# Mutating a minibinder against a Bacillaceae four-helix bundle protein

Target sequence: MQNKRLYLPDYHNLIVYQKAMDLVDLIKLLKVKLPSKEEQRLWKLVTSIPVRIAYGNSQFYENQKDYSLKMALNSARKVNELLLSISNERAIDQRIFQDLTGITIEICKILSRMINRETK

Starting binder, 68 residues: MTSFTESVRRFLALYAVKERFKKKFENSNDPLLKEVLKDVQDMLDEELDKFKSKNPKIKKLVKEMKKE

In silico complex, binder last:
Amino acid sequence: MQNKRLYLPDYHNLIVYQKAMDLVDLIKLLKVKLPSKEEQRLWKLVTSIPVRIAYGNSQFYENQKDYSLKMALNSARKVNELLLSISNERAIDQRIFQDLTGITIEICKILSRMINRETK
Amino acid sequence: MTSFTESVRRFLALYAVKERFKKKFENSNDPLLKEVLKDVQDMLDEELDKFKSKNPKIKKLVKEMKKE
Repeated sequence: MQNKRLYLPDYHNLIVYQKAMDLVDLIKLLKVKLPSKEEQRLWKLVTSIPVRIAYGNSQFYENQKDYSLKMALNSARKVNELLLSISNERAIDQRIFQDLTGITIEICKILSRMINRETK
Repeated sequence: MTSFTESVRRFLALYAVKERFKKKFENSNDPLLKEVLKDVQDMLDEELDKFKSKNPKIKKLVKEMKKE
């Protein structure tokens, strides 16, 4: 008999991590000429999301987990802002843009729910 | 108190993330993506080192994993 709730993996943590890794893959499909610093910032923000989720999941204390998840949420919001800025200034494939913003918004929603549920 | 088994599980989960990022970028010729990978690897290594410094048995496990 499995132990209830105390020992089950956090389903939302797994789902949001997978979506964050999918975002990393989708960013590779964004074929837009960007200034070097802006492209570097985009990649650093995007890769920080799954890293912060994984880092938070490795923490023994809930406040350290919450902090890391809040950092991941902040990065996801900044990715969305940067994607909107790019779409306003550059011609980009609308399907790629919609896929990128869609998955980024989903990540924000899941992270927000995870943070609120833990803080109550 | 956190048990040794739970510490090992969390270490291995984080180590798996490190390896997954390495595989996503290891065949890239783009210098920017190589820099991104290095930054990600450094961040994960910093946290993995905390596990190794706090638990000698994890340090031994890492040696066994590198031995292949």

The site on the target ran along helical surfaces, from Tyr17 to Lys28 and Glu39 to Ser58, into a loop bearing Gln59, Phe60 and Tyr61. The binder faced it mainly with its first two helices. All complexes were modeled, and all binding outcomes were predictions rather than measurements. Each variant was made from the best design so far, called the parent.

## E47D

E47D, in helix 2, was flagged as probably looser than the parent. The binder's Glu47 had hydrogen-bonded to target Tyr55 and Gln59 and rested against Tyr55. Aspartate kept the charge but was one methylene shorter, suggesting that reach mattered, although the variant could not be placed reliably on the target.

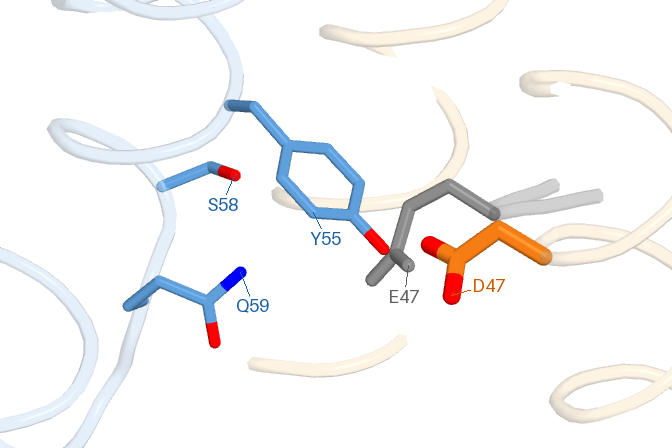
E47D beside target Tyr55, Ser58 and Gln59, with the old side chain gray, the new one orange and target residues blue. Only one of the repeated predictions is pictured each time, with dashes for its possible hydrogen bonds; the text follows the consensus of the predictions, so the two can differ.

## F21R

F21R, in helix 1, was expected to weaken the complex. The binder's Phe21 had lain against target Met21, Thr47, Pro50 and Val51. No dependable binding mode emerged with arginine, whose charge probably suited this largely nonpolar patch poorly.

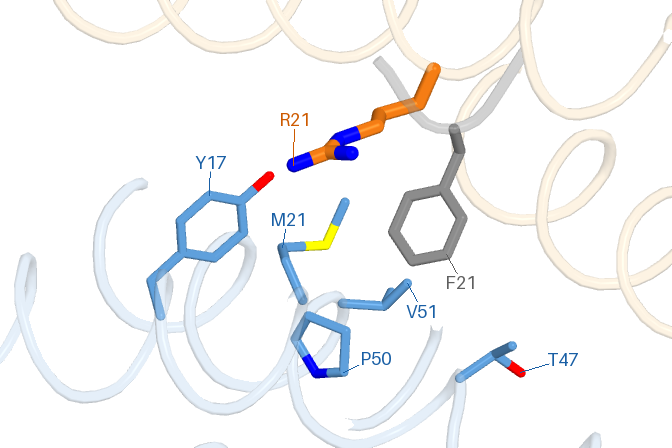
F21R overlaid on the parent's pose, with target Tyr17, Met21, Thr47, Pro50 and Val51.

## R10Y and F51M

Set against the parent, the variant with R10Y in helix 1 and F51M in a loop had inferior predicted binding. Both original residues had touched target Ser58 and Phe60, and Arg10 had hydrogen-bonded to the target's Gln59 backbone. The variant's placement was uncertain, and neither mutation could be blamed individually.

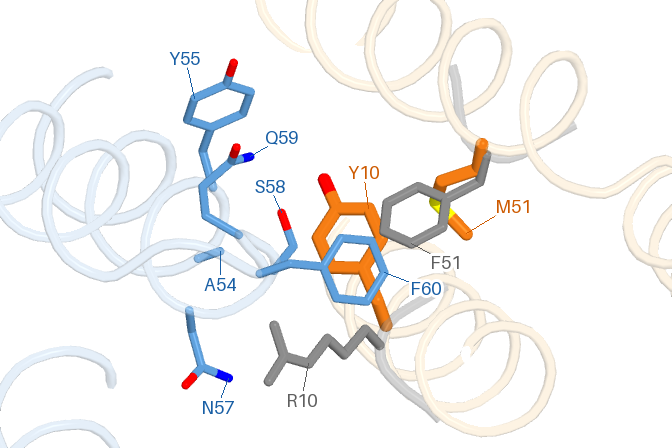
R10Y and F51M overlaid on the parent's pose, near target Tyr55, Ser58, Gln59 and Phe60.

## D30M

With D30M, in the loop between helices 1 and 2, the binder was predicted to hold the target much more firmly. Asp30 had sat near the like-charged target Glu39, whereas Met30 leaned on target Trp43. Relief of repulsion and new nonpolar contact plausibly both helped.

The pose also shifted. Binder Glu6 reached target Phe60, and Arg9 met target Ser58 and the Asn57 backbone. Binder Arg10 left Gln59 and Phe60, and Leu14 left Ala54. This variant became the parent.

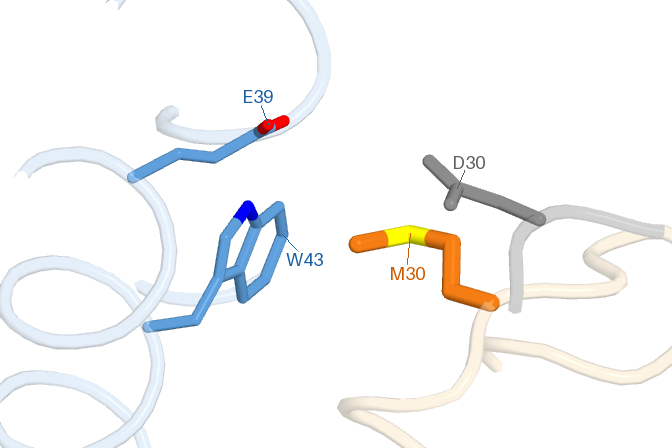
D30M with target Glu39 and Trp43.

## L33Y

L33Y, in helix 2, was flagged as probably tighter than the parent. Leu33 had no lasting target contact in the shifted pose, but Tyr33 reached target Trp43, whose broad indole likely suited an aromatic partner. The gain came even though binder Met30 lost Trp43 and Arg10 lost target Ser58. L33Y was carried forward.

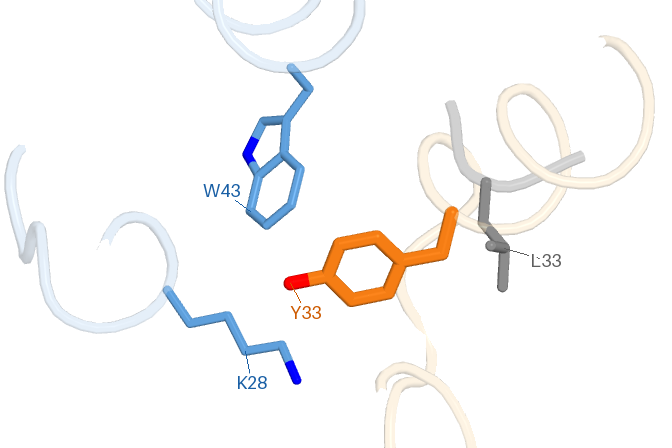
L33Y with target Lys28 and Trp43.

## V40I

V40I, in helix 2, was expected to weaken the complex considerably. Binder Val40 had only grazed target Val51, and isoleucine made fuller contact. Binder Val17 also reached Val51, but Phe21 lost it, and Ala13 lost target Ala54. The extra methyl group may have crowded the interface and disturbed better packing nearby.

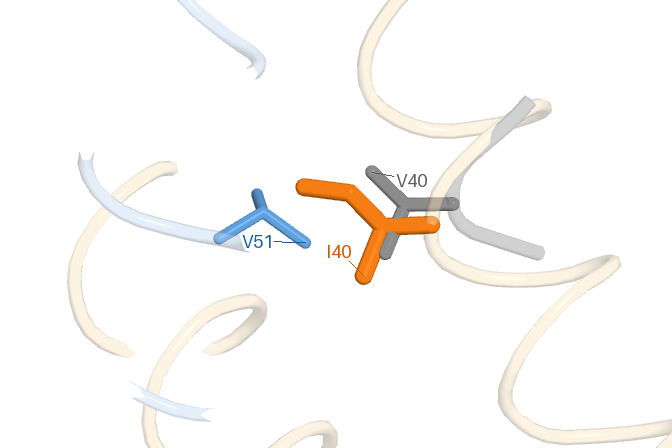
V40I with target Val51.

## E6R and L32I

Compared with the parent, the variant with E6R in helix 1 and L32I in helix 2 had far superior predicted binding. Glu6 had touched target Phe60, while Arg6 spanned Phe60 and Tyr61, consistent with arginine's liking for aromatic faces. Ile32 kept leucine's contacts with target Gln40 and Trp43 but exchanged Glu39 for Lys44.

Binder Glu35 also gained a salt bridge to Lys44, and Val17 reached target Val51. The credit could not be divided between the mutations, and both entered the parent.

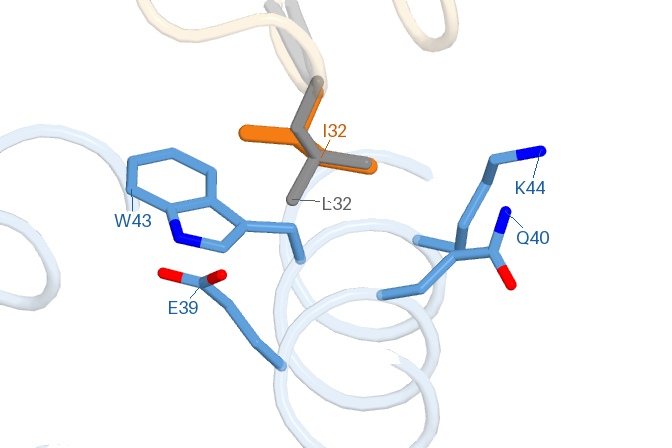
L32I with target Glu39, Gln40, Trp43 and Lys44.

## V8K and E26A

With V8K and E26A, both in helix 1, the binder was predicted to hold the target about as firmly. Neither position engaged the target consistently before or after, which fitted the outcome. The parent was retained.

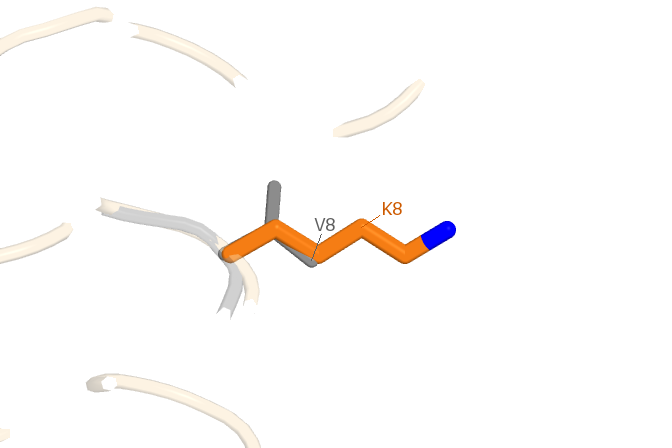
V8K, with no target residue near enough to draw.

## R10T

R10T, in helix 1, was flagged as probably indistinguishable from the parent. By now Arg10 rested on target Tyr55. Threonine kept that contact and added hydrogen bonds to target Ser58 and Gln59, but binder Glu47 lost its bond to Tyr55. These changes may have canceled out, and the mutation was not kept.

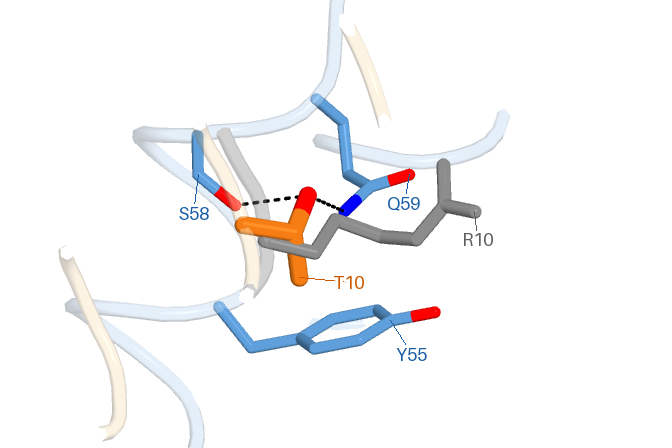
R10T with target Tyr55, Ser58 and Gln59.

## E47A

E47A, in helix 2, was expected to weaken the complex greatly. Alanine could not replace Glu47's hydrogen bond to target Tyr55 and made no stable contact. Further away, binder Arg6 lost target Tyr61, and Lys24 lost its packing against target Asp25 and its bond to Lys28. The glutamate may have helped position the whole binder.

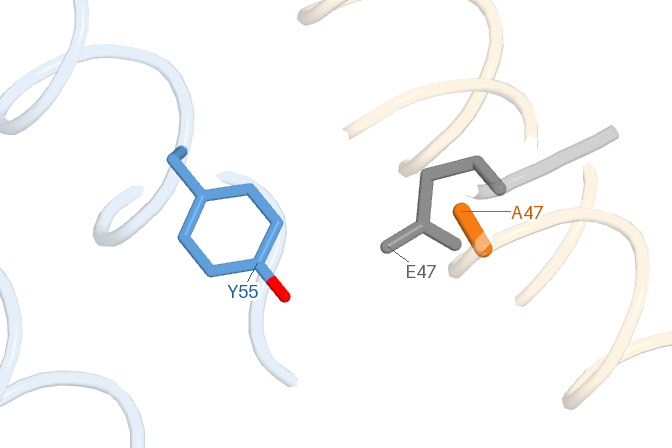
E47A with target Tyr55.

## K23E

The K23E variant, altered in helix 1, was computed to bind less well than the parent. Neither lysine nor glutamate had a persistent target contact here, so the contacts did not explain the loss.

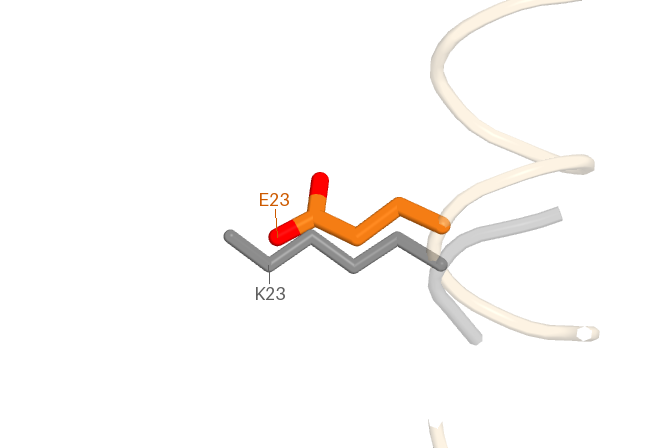
K23E, with no target residue within drawing range.

## E47F

With E47F, in helix 2, the binder was predicted to hold the target much less firmly. Phenylalanine offered a ring in place of the carboxylate that had bonded to target Tyr55, and no reliable pose resulted. Nonpolar bulk apparently could not substitute for that hydrogen bond.

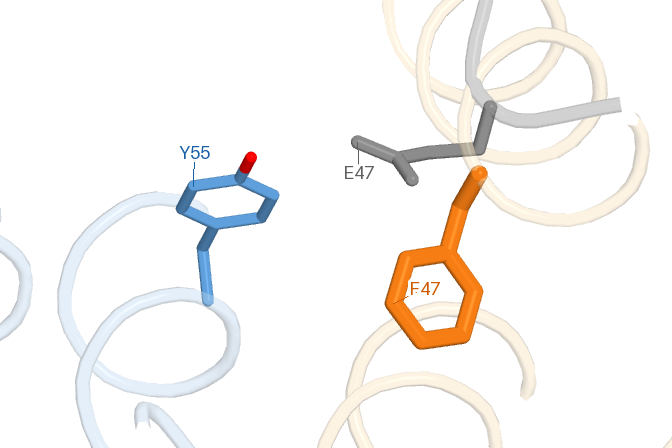
E47F with target Tyr55.

## K18F and K59E

K18F in helix 1, paired with K59E in helix 3, was flagged as probably binding much like the parent. Old and new side chains alike lacked sustained target contact, which may explain why such different chemistry mattered little. Neither mutation was kept.

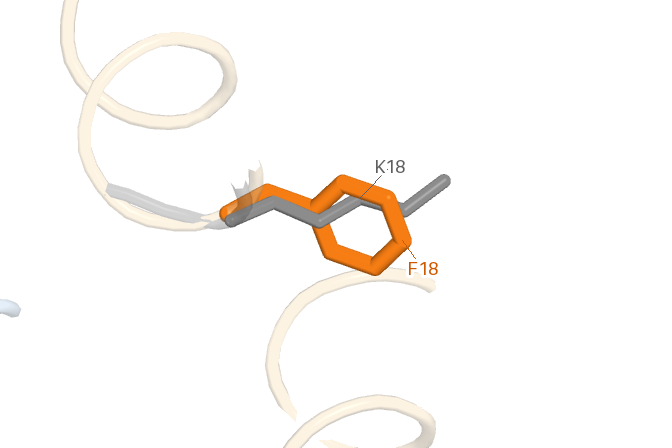
K18F, with no target residue close enough to show.

## F21Y

F21Y, in helix 1, was expected to leave the complex about as strong. Tyrosine kept phenylalanine's contacts with target Met21 and Thr47, traded Pro50 and Val51 for Val24, and hydrogen-bonded to the Thr47 backbone. Binder Met30 and Tyr33 gained contacts, while Lys24 lost some. Given the earlier arginine result, an uncharged ring seemed to be what mattered. Phe21 stayed.

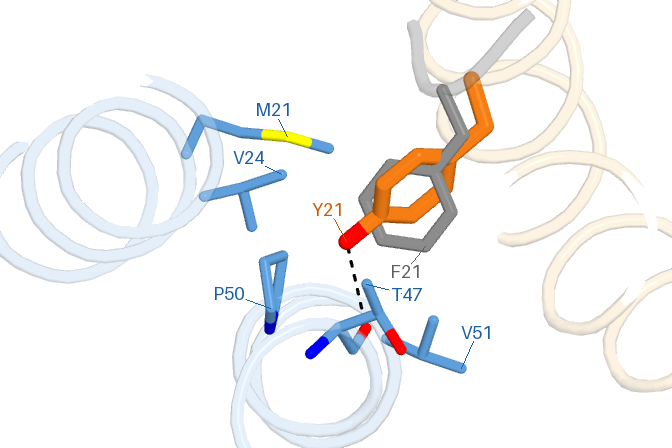
F21Y with target Met21, Val24, Thr47, Pro50 and Val51.

## I32T

Against the parent, the I32T variant in helix 2 showed far inferior predicted binding. Ile32 had nestled among target Gln40, Trp43 and Lys44, whereas threonine merely brushed Gln40. Binder Tyr33 also lost Trp43, though Met30 regained it. Both side chains were beta-branched, so the loss probably reflected threonine's smaller size and greater polarity.

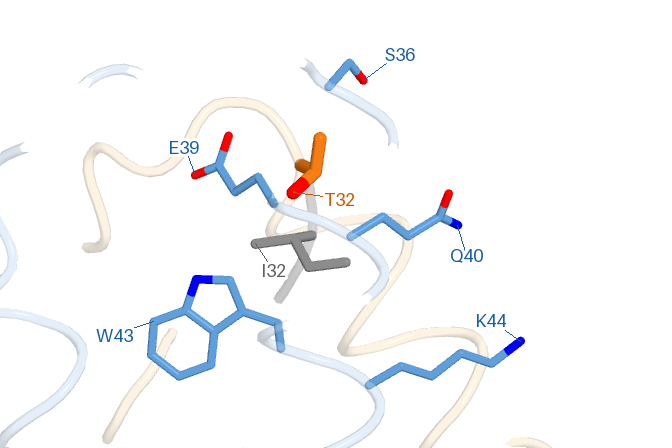
I32T with target Ser36, Glu39, Gln40, Trp43 and Lys44.

## K24V

With K24V, in helix 1, the binder was predicted to hold the target less firmly. Lys24 had stretched across target Met21, Val24 and Asp25, forming a salt bridge with Asp25. Valine kept only the Asp25 packing and the backbone hydrogen bond to target Lys28. Both length and positive charge had probably been useful.

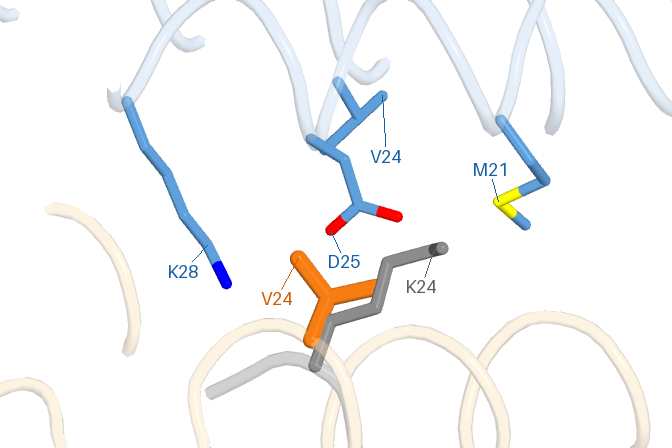
K24V with target Met21, Val24, Asp25 and Lys28.

## M1F and E47W

M1F at the N-terminus, paired with E47W in helix 2, was flagged as probably far looser than the parent. Met1 had touched target Phe60, and Glu47 had bonded to target Tyr55. The variant had no trustworthy pose. Earlier losses at position 47 made tryptophan the likelier cause, but M1F was never tested alone.

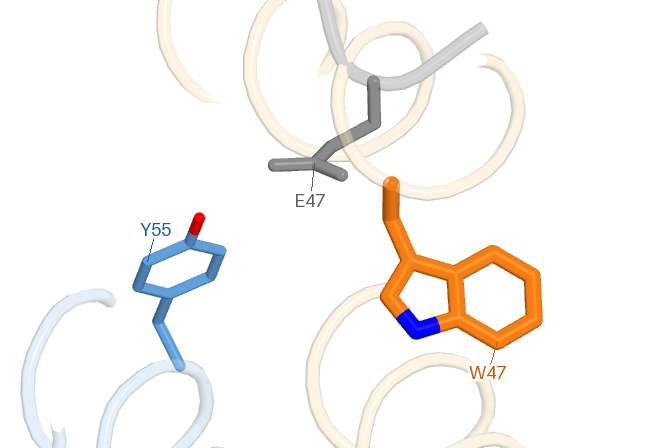
E47W with target Tyr55.

## The final design

The best design carried E6R, D30M, L32I and L33Y. It had a confidently modeled interface and was predicted to bind far better than the starting binder.

Final sequence: MTSFTRSVRRFLALYAVKERFKKKFENSNMPIYKEVLKDVQDMLDEELDKFKSKNPKIKKLVKEMKKE

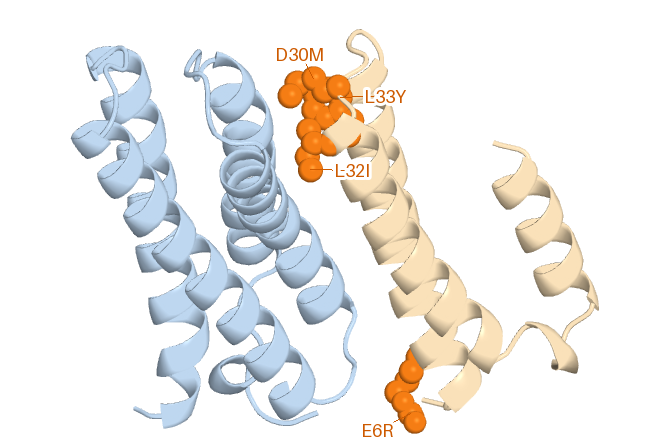
The final complex, with the target pale blue, the binder pale orange and side chains differing from the start as orange spheres.

## What the target wanted

The predictions favored an aromatic ring at binder position 21, over the patch around target Met21 and Thr47, with Val17 and Met43 covering target Val51. Around target Trp43, they favored a sizable hydrophobic residue at binder position 32 and tyrosine at 33. Methionine beat aspartate at 30, perhaps chiefly by removing a negative charge near target Glu39, since its Trp43 contact did not last.

The favored polar residues were binder Glu47, reaching target Tyr55, and Lys24, pairing with target Asp25. Binder Glu35 and Asp39 formed salt bridges with target Lys44 but were never varied. Arg6 lay against target Phe60 and Tyr61, though it was only tested together with L32I.

The predictions argued against every replacement tried for binder Glu47, as well as arginine at 21, valine at 24, threonine at 32, extra bulk at 40 and, for unclear reasons, glutamate at 23. Added contacts alone did not ensure better predicted binding, especially when established ones were lost elsewhere.